Designing a minibinder against a Noviherbaspirillum amino-acid acetyltransferase

The starting design is an 84-residue helical minibinder that sits against an amino-acid acetyltransferase from Noviherbaspirillum, mainly through its second and third helices. Nothing here has been assayed: the structures and all effects on binding are computed predictions.

Target sequence, possibly one domain of the protein: MFAIRPPRTDDLPALKALLDSSGLPSSDLTEQHLQHFIVLGQAGRIAGSVGIEPHGEDALLRSLAVETMLRGEGYGQRLLELMEERARDGGVQRLFLLTTSADNFFVHQGYEPVARESVPDAIRNTPQFAGLCPDSAVCLSKSLH

Starting design: MSEEEDRRLREEFFAMMRPTFERVERHMPPEDAAEWRAFIEDSEGTATAESAANASSTFIRLFVPPELRERLLERNRALRRRLQ

Here is the predicted structure of the unmutated complex.
Amino acid sequence: MFAIRPPRTDDLPALKALLDSSGLPSSDLTEQHLQHFIVLGQAGRIAGSVGIEPHGEDALLRSLAVETMLRGEGYGQRLLELMEERARDGGVQRLFLLTTSADNFFVHQGYEPVARESVPDAIRNTPQFAGLCPDSAVCLSKSLH
Amino acid sequence: MSEEEDRRLREEFFAMMRPTFERVERHMPPEDAAEWRAFIEDSEGTATAESAANASSTFIRLFVPPELRERLLERNRALRRRLQ
């Protein structure tokens, strides 16, 4: 059984391992990022994650991942919905993300394509937007009103 | 925010979260109850006010019955304004 919970500091290596195995950027993660994450945990292992980086009323959504063996069971949708609700509680009005392979998933969750130049400077200047994600990644946005 | 102000706010978030957890714990799935008990017991001294606010919001949305949820989220938002 898996518990949805905040990460602990000692989860950072396991979280990076999940992201690496999922083909997602992990090199910029620090302990400070963890306060804005939710994880799916099992017996010292991290089987799923989602995070945001807030910048005022805007936030970068990042690191949505579920282990391959758990995909198709709705965990990704559950993590995303919970993070969206929590971001709204924290005053976030818009989410932005980059994806290479999950655009259909996010579109089904109400995200829409946006031009990268329309993204707020604070988001565009993050390591994810500035270099860690490939140029082929599409940018998606969702209003949380 | 000074370290002292952060500590005071952190303590207020845990003061809200702990009694709420105790009220709902017996109705939580056992794995969730165990993980969240460990978090509450182990993280109060090491969490930031921001992480406590986020954890509180997450907990309320996952485990608090709908009829109580909005009141607790309103209290959470009121405390969060002091993070500004």

The binder's second helix lies along the target's N-terminal strand and loop, where binder Glu35 forms salt bridges with target Arg5 and Arg8, and binder Trp36 hydrogen bonds to the backbone of target Ile4. The third helix spans two helical patches on the target, one bearing Gln35 and His36, the other Leu82, Glu85, Arg86 and Asp89. Each round alters the working design, meaning the best one so far, and is compared with it.

Round 1 tries N54T in the third helix, and the predicted effect is much weaker binding. Binder Asn54 hydrogen bonds to target His36 and the backbone of target Gln35, and rests against target Arg86. With threonine, the binder cannot be placed reliably. The shorter, branched side chain probably fails to bridge the two patches, and Asn54 stays.

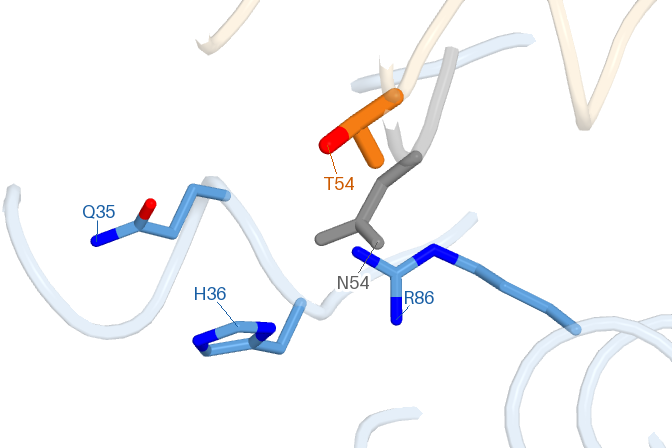
N54T beside target Gln35, His36 and Arg86, with the old side chain gray, the new one orange and target residues blue. Dashes in these pictures mark polar contacts in a single prediction; a bond that most other predictions lack is treated as absent in the text.

With W36Y, S51P and L62M in round 2, the modelled complex seems far more loosely bound. Originally, binder Trp36 lies against target Arg5 and Pro6, Ser51 grazes target Gln35, and Leu62 meets target Ile4 and Leu82. The variant has no dependable placement and is dropped. Losing the tryptophan's hydrogen bond or putting proline in a helix could each hurt, but the effects cannot be separated.

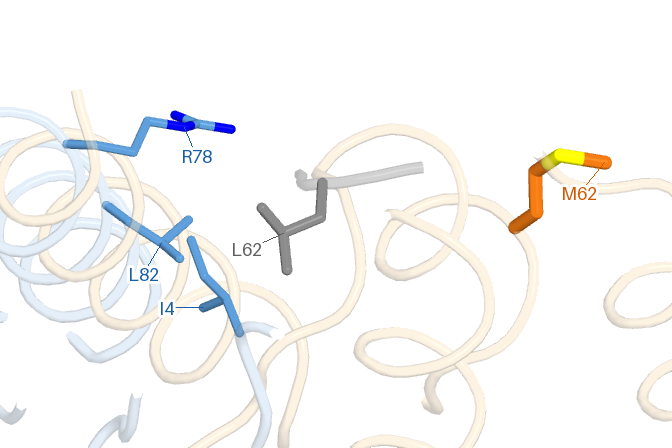
L62M overlaid on the earlier pose, with target Ile4, Arg78 and Leu82.

Provided A38E is present, as in round 3, the binder's hold is predicted to stay about the same. Ala38 in its second helix only brushes target Arg8, whereas glutamate forms a salt bridge with it. An exposed ion pair may gain little over contact with water, and the change is not kept.

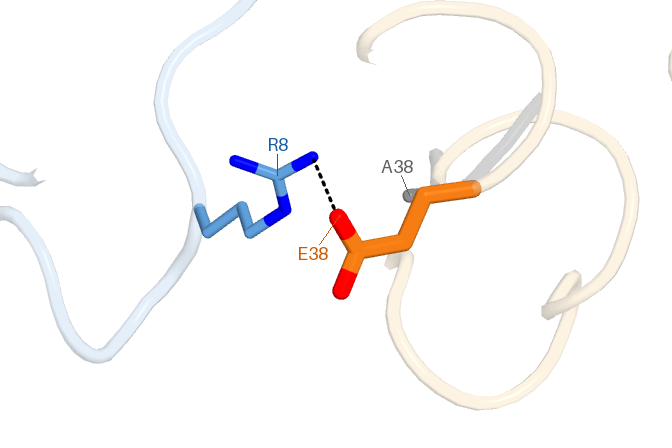
A38E next to target Arg8.

Round 4 combines E31M, F39N and T48Y, and the prediction is, in a word, worse, by a wide margin. Binder Glu31 and Phe39 normally lean on target Met1 and Pro6 respectively, while Thr48, in a binder loop, hydrogen bonds to target Gln35. No convincing arrangement emerges afterward. Lost nonpolar cover for the proline and crowding by tyrosine are both plausible causes, and all three changes are discarded.

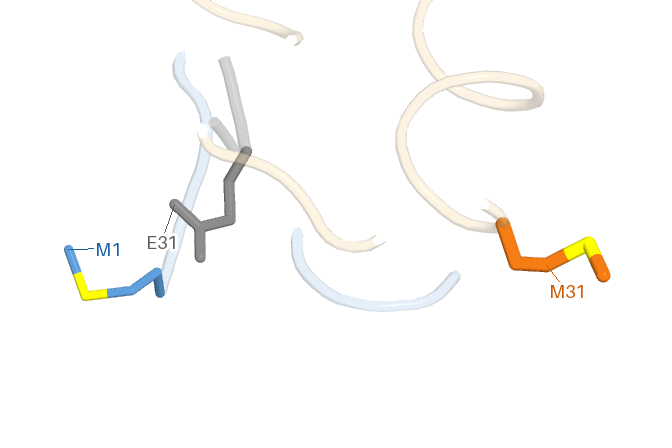
E31M overlaid on the earlier pose, with target Met1.

The expected effect of E31S, E35Q and L62R in round 5 is that binding gets weaker. The new serine hydrogen bonds to the backbone of target Met1. The glutamine exchanges salt bridges for hydrogen bonds to target Arg5 and the Gly41 backbone. Binder Arg62 keeps leucine's contacts and bonds to the target's Ile4 backbone, but brings positive charge near target Arg78, while binder Arg61 loses its bridge to target Glu85. Poorer charge pairing may outweigh the added hydrogen bonds, and the set is dropped.

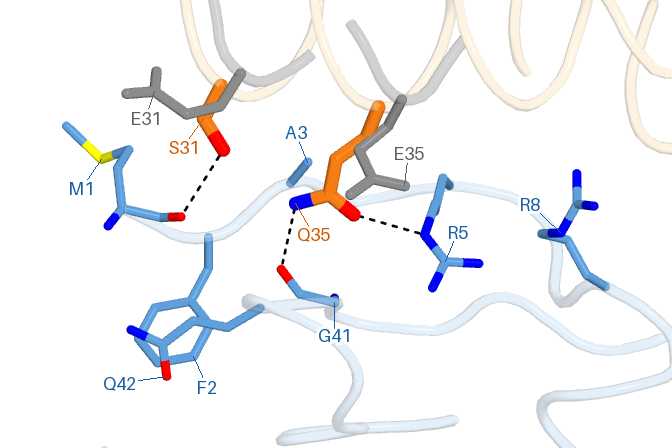
E35Q and E31S with target residues including Met1, Arg5, Arg8 and Gly41.

With N54T, T58N and L73Y in round 6, the predicted complex seems much looser. In the working design, binder Thr58 hydrogen bonds to target Arg86, and Leu73 in the fourth helix skims target Asp89. The variant's position is uncertain, and it is set aside. N54T does similar damage alone, so this says little about the other two changes.

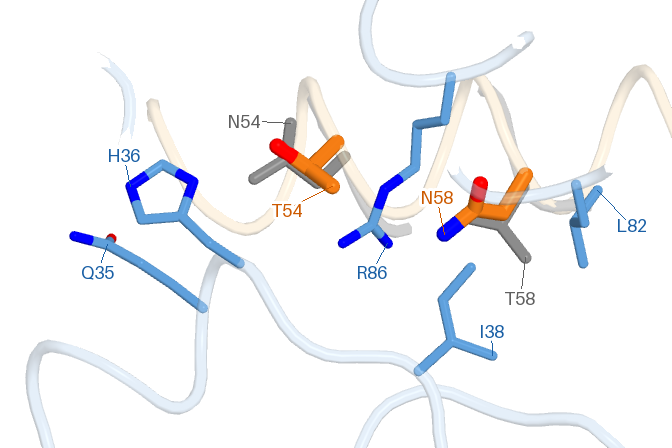
T58N and N54T overlaid on the earlier pose, near target Gln35, His36 and Arg86.

With D32M in place in round 7, the binder's grip is expected to remain much as it was. Aspartate and methionine both touch target Ala3 from the second helix, so the greasier side chain appears to add nothing. Binder Asp32 is retained.

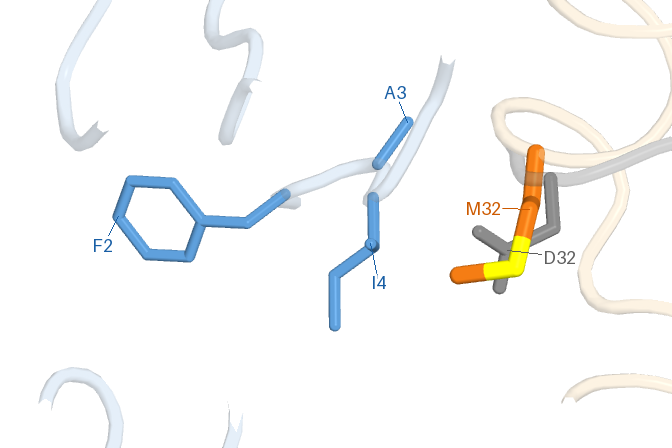
D32M alongside target Phe2, Ala3 and Ile4.

Round 8 brings E35D, T58E and R80A, and the short verdict on predicted binding is much worse. The changes shorten the acid facing target Arg5 and Arg8, replace the hydrogen-bond partner of target Arg86, and trim a fourth-helix side chain lying against target Asp89 and Gly90. Without a trustworthy structure for the complex, blame cannot be assigned, and none is kept.

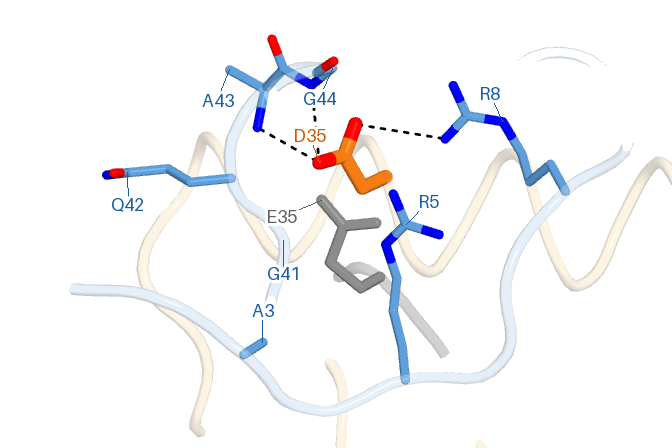
E35D among target residues including Ala3, Arg5 and Arg8.

In round 9, the predicted effect of R61Q is weaker binding. Binder Arg61, in the third helix, forms salt bridges with target Glu85 and Asp89. Glutamine still touches the former but makes neither bridge, and contacts along the binder's second helix rearrange. This acidic patch seems to prefer a positive partner, and the arginine stays.

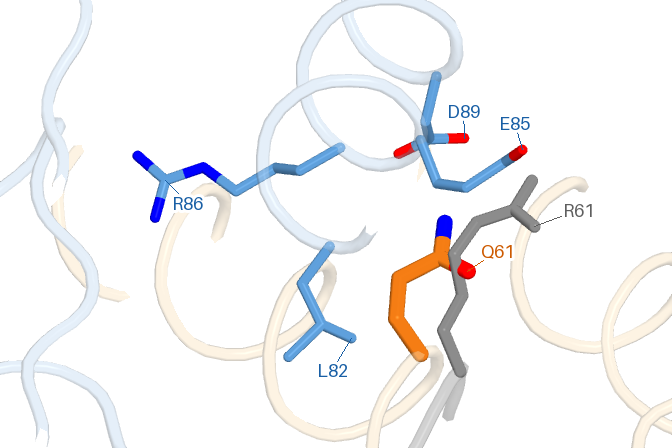
R61Q facing target Leu82, Glu85, Arg86 and Asp89.

With E50S in round 10, the computed complex seems far more loosely bound. Binder Glu50, early in the third helix, rests against target Gln35 and His36. Serine makes no lasting contact and the binder shifts, suggesting that the longer side chain helps seat it. The change is rejected.

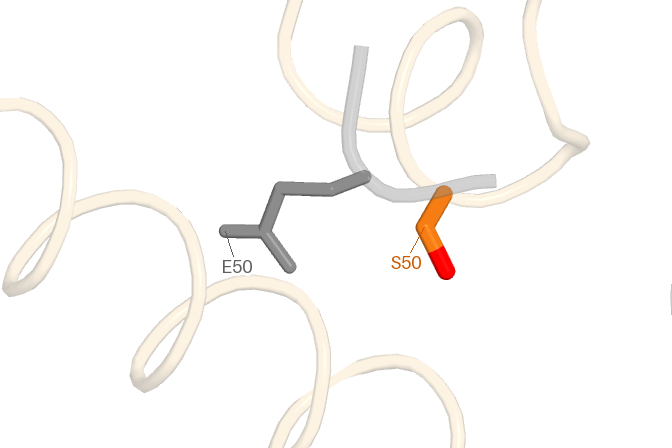
E50S with the old binder overlaid on the new pose and no target residue near enough to draw.

Provided P19A is present, as in round 11, the binder's hold is predicted to tighten. Neither residue at this first-helix position keeps contact with the target, so the contacts do not explain the gain. Alanine suits a helix better than proline and may steady the binder's fold. This variant becomes the working design.

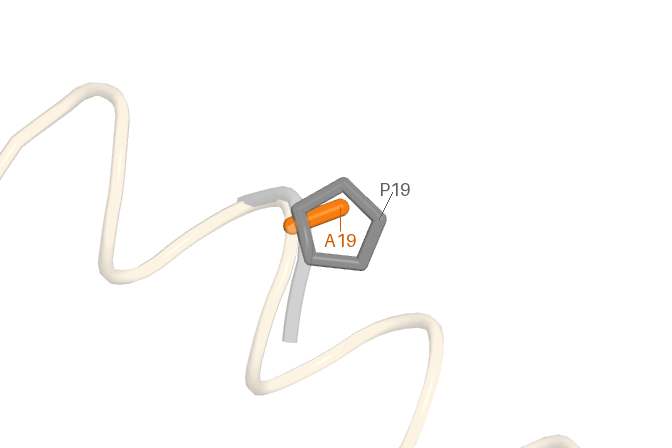
P19A, with no target residue near enough to draw.

Round 12 tries E35K, and the prediction comes down to much worse. Lysine still lies against target Ala3 and Arg5, but the salt bridges to target Arg5 and Arg8 disappear. Since the packing survives, reversing the charge beside those arginines is the probable cause. Binder Glu35 stays.

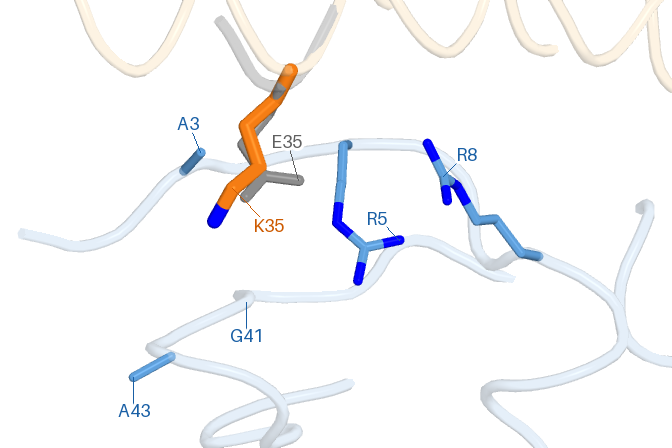
E35K with target residues including Ala3, Arg5 and Arg8.

The likely effect of E31R, N54I and L62F in round 13 is a large loss of predicted binding strength. The original residues contact the target at Met1, around His36, and at Ile4 and Leu82, respectively. The variant finds no clear seat and is discarded. Isoleucine cannot make asparagine's side-chain hydrogen bonds, which fits round 1, though the other changes may contribute.

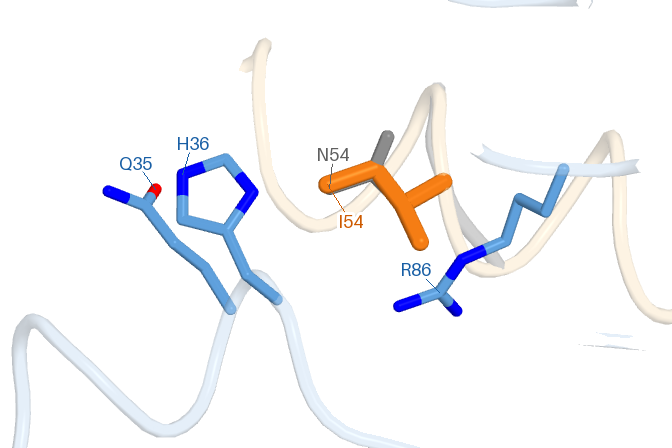
N54I overlaid on the earlier pose, with target Gln35, His36 and Arg86.

With E35D alone in round 14, the modelled complex seems more loosely bound. Aspartate still touches target Arg5 but loses the salt bridges and the contact with target Ala3. It has glutamate's charge and is one carbon shorter, so reach appears to matter too. The glutamate is retained.

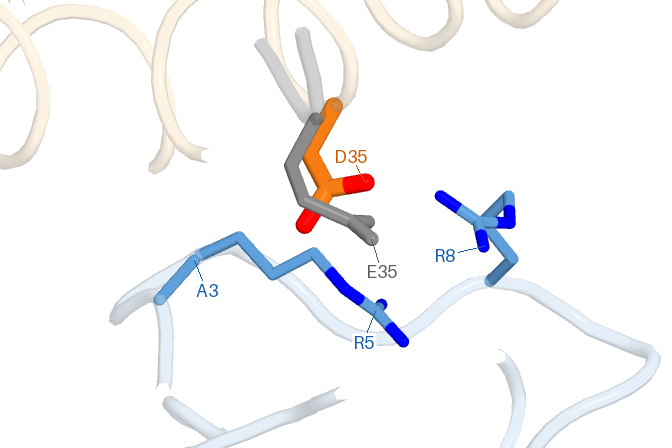
E35D beside target Ala3, Arg5 and Arg8.

Once W36V, S51D and A55L are present in round 15, the binder's hold is expected to loosen sharply. Valine cannot reproduce tryptophan's hydrogen bond to the target's Ile4 backbone. The other changes enlarge small binder residues, Ser51 against target Gln35 and Ala55 close to target Pro6 and Arg86. Lost contact and crowding are both possible, but the complex is too uncertain to tell, and the set is dropped.

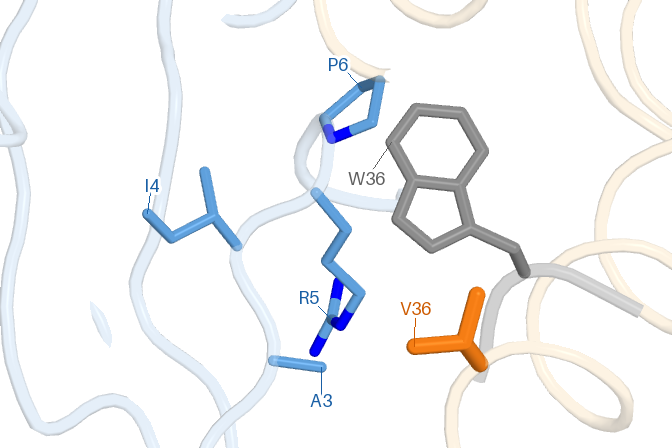
W36V with target Ala3, Ile4, Arg5 and Pro6.

In a word, the prediction for D32Y in round 16 is neutral. Tyrosine keeps the contact with target Ala3, reaches target Ile4 and hydrogen bonds to its backbone. The extra contacts bring no clear benefit, for reasons the structure leaves open, and the change is not adopted.

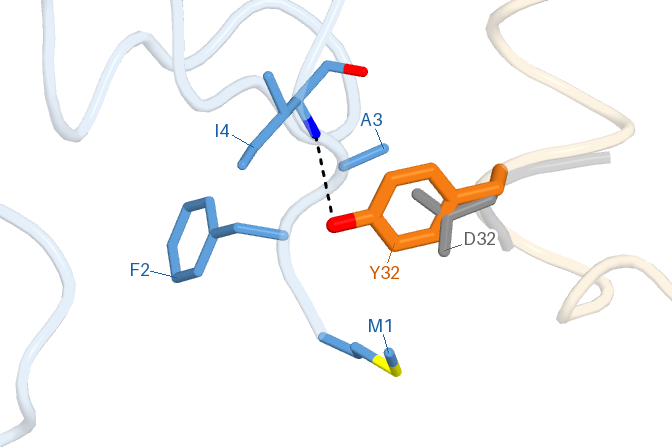
D32Y with target Met1, Phe2, Ala3 and Ile4.

Round 17 combines S57A, R77K and R80E, and the predicted effect is much weaker binding. The binder loses Ser57's hydrogen bond to target Asp89 and Arg80's contact with target Gly90. A new salt bridge from binder Lys77 to target Asp89 and added hydrogen bonds elsewhere do not compensate. The lost contacts, or an acid introduced near an acidic patch, may be responsible. The working design is unchanged.

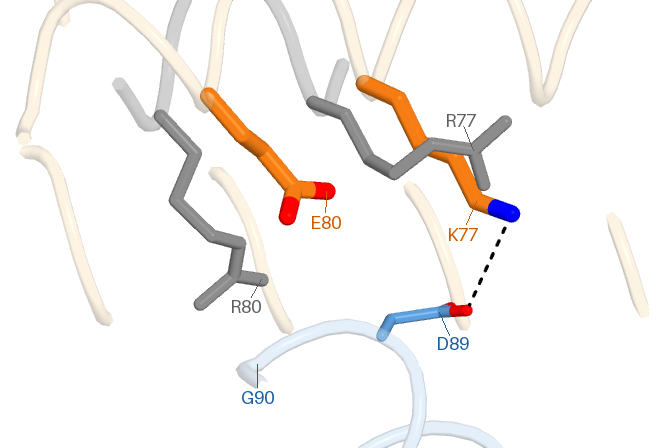
R80E and R77K near target Asp89 and Gly90.

With D32E, S51A and S57H in round 18, the predicted complex seems more tightly bound. Binder Glu32 and Ala51 preserve the contacts with target Ala3 and Gln35, respectively. Binder His57 keeps serine's hydrogen bond to target Asp89 and also nestles against target Glu85, Arg86 and Asp89. That aspartate gains contact with binder Arg77 but loses its bridge to binder Arg61, which also stops packing against target Glu85. Histidine's broader contact may explain the gain, although it is not tested alone. All three changes are kept.

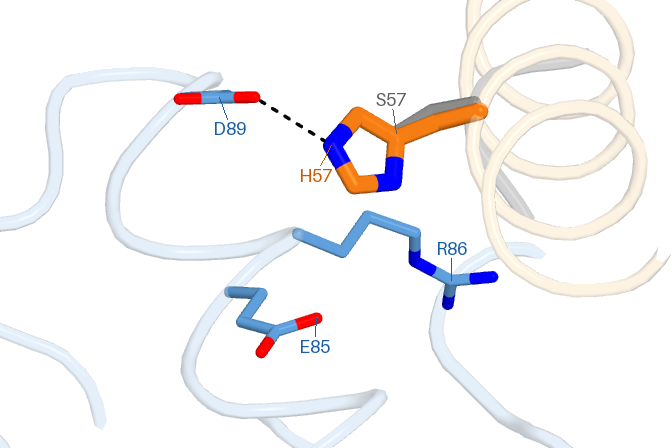
S57H against target Glu85, Arg86 and Asp89.

The best design overall carries P19A, D32E, S51A and S57H. It is predicted to bind far better than the starting design, and its interface is modelled with confidence.

Final design: MSEEEDRRLREEFFAMMRATFERVERHMPPEEAAEWRAFIEDSEGTATAEAAANASHTFIRLFVPPELRERLLERNRALRRRLQ

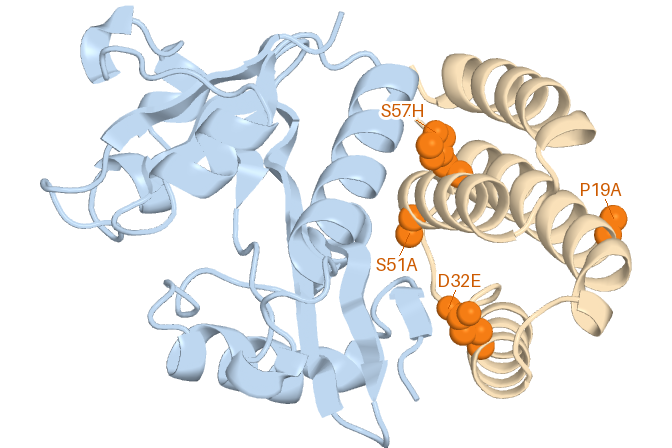
The final complex, with the target pale blue, the binder pale orange and side chains that differ from the start as orange spheres.

Along the target's N-terminal stretch, the predictions favor a long acidic side chain at binder position 35, facing target Arg5. They also support keeping binder Trp36 and Phe39 around target Pro6, and nonpolar Leu62 against target Ile4 and Leu82, although these are changed only in combinations. Binder position 32 is tolerant, accepting acidic, nonpolar or aromatic residues.

On the binder's third helix, the predictions favor the reach of Glu50 and the hydrogen-bonding amide of Asn54 near target Gln35, and positive Arg61 opposite target Glu85. Less directly, they support small residues at binder positions 51 and 55, with His57 and Thr58 hydrogen bonding to target Asp89 and Arg86. Away from the interface, they prefer alanine to proline at binder position 19. They argue against shortening binder Glu35, Glu50 or Asn54, neutralizing binder Arg61, or placing positive charge beside the target's arginines.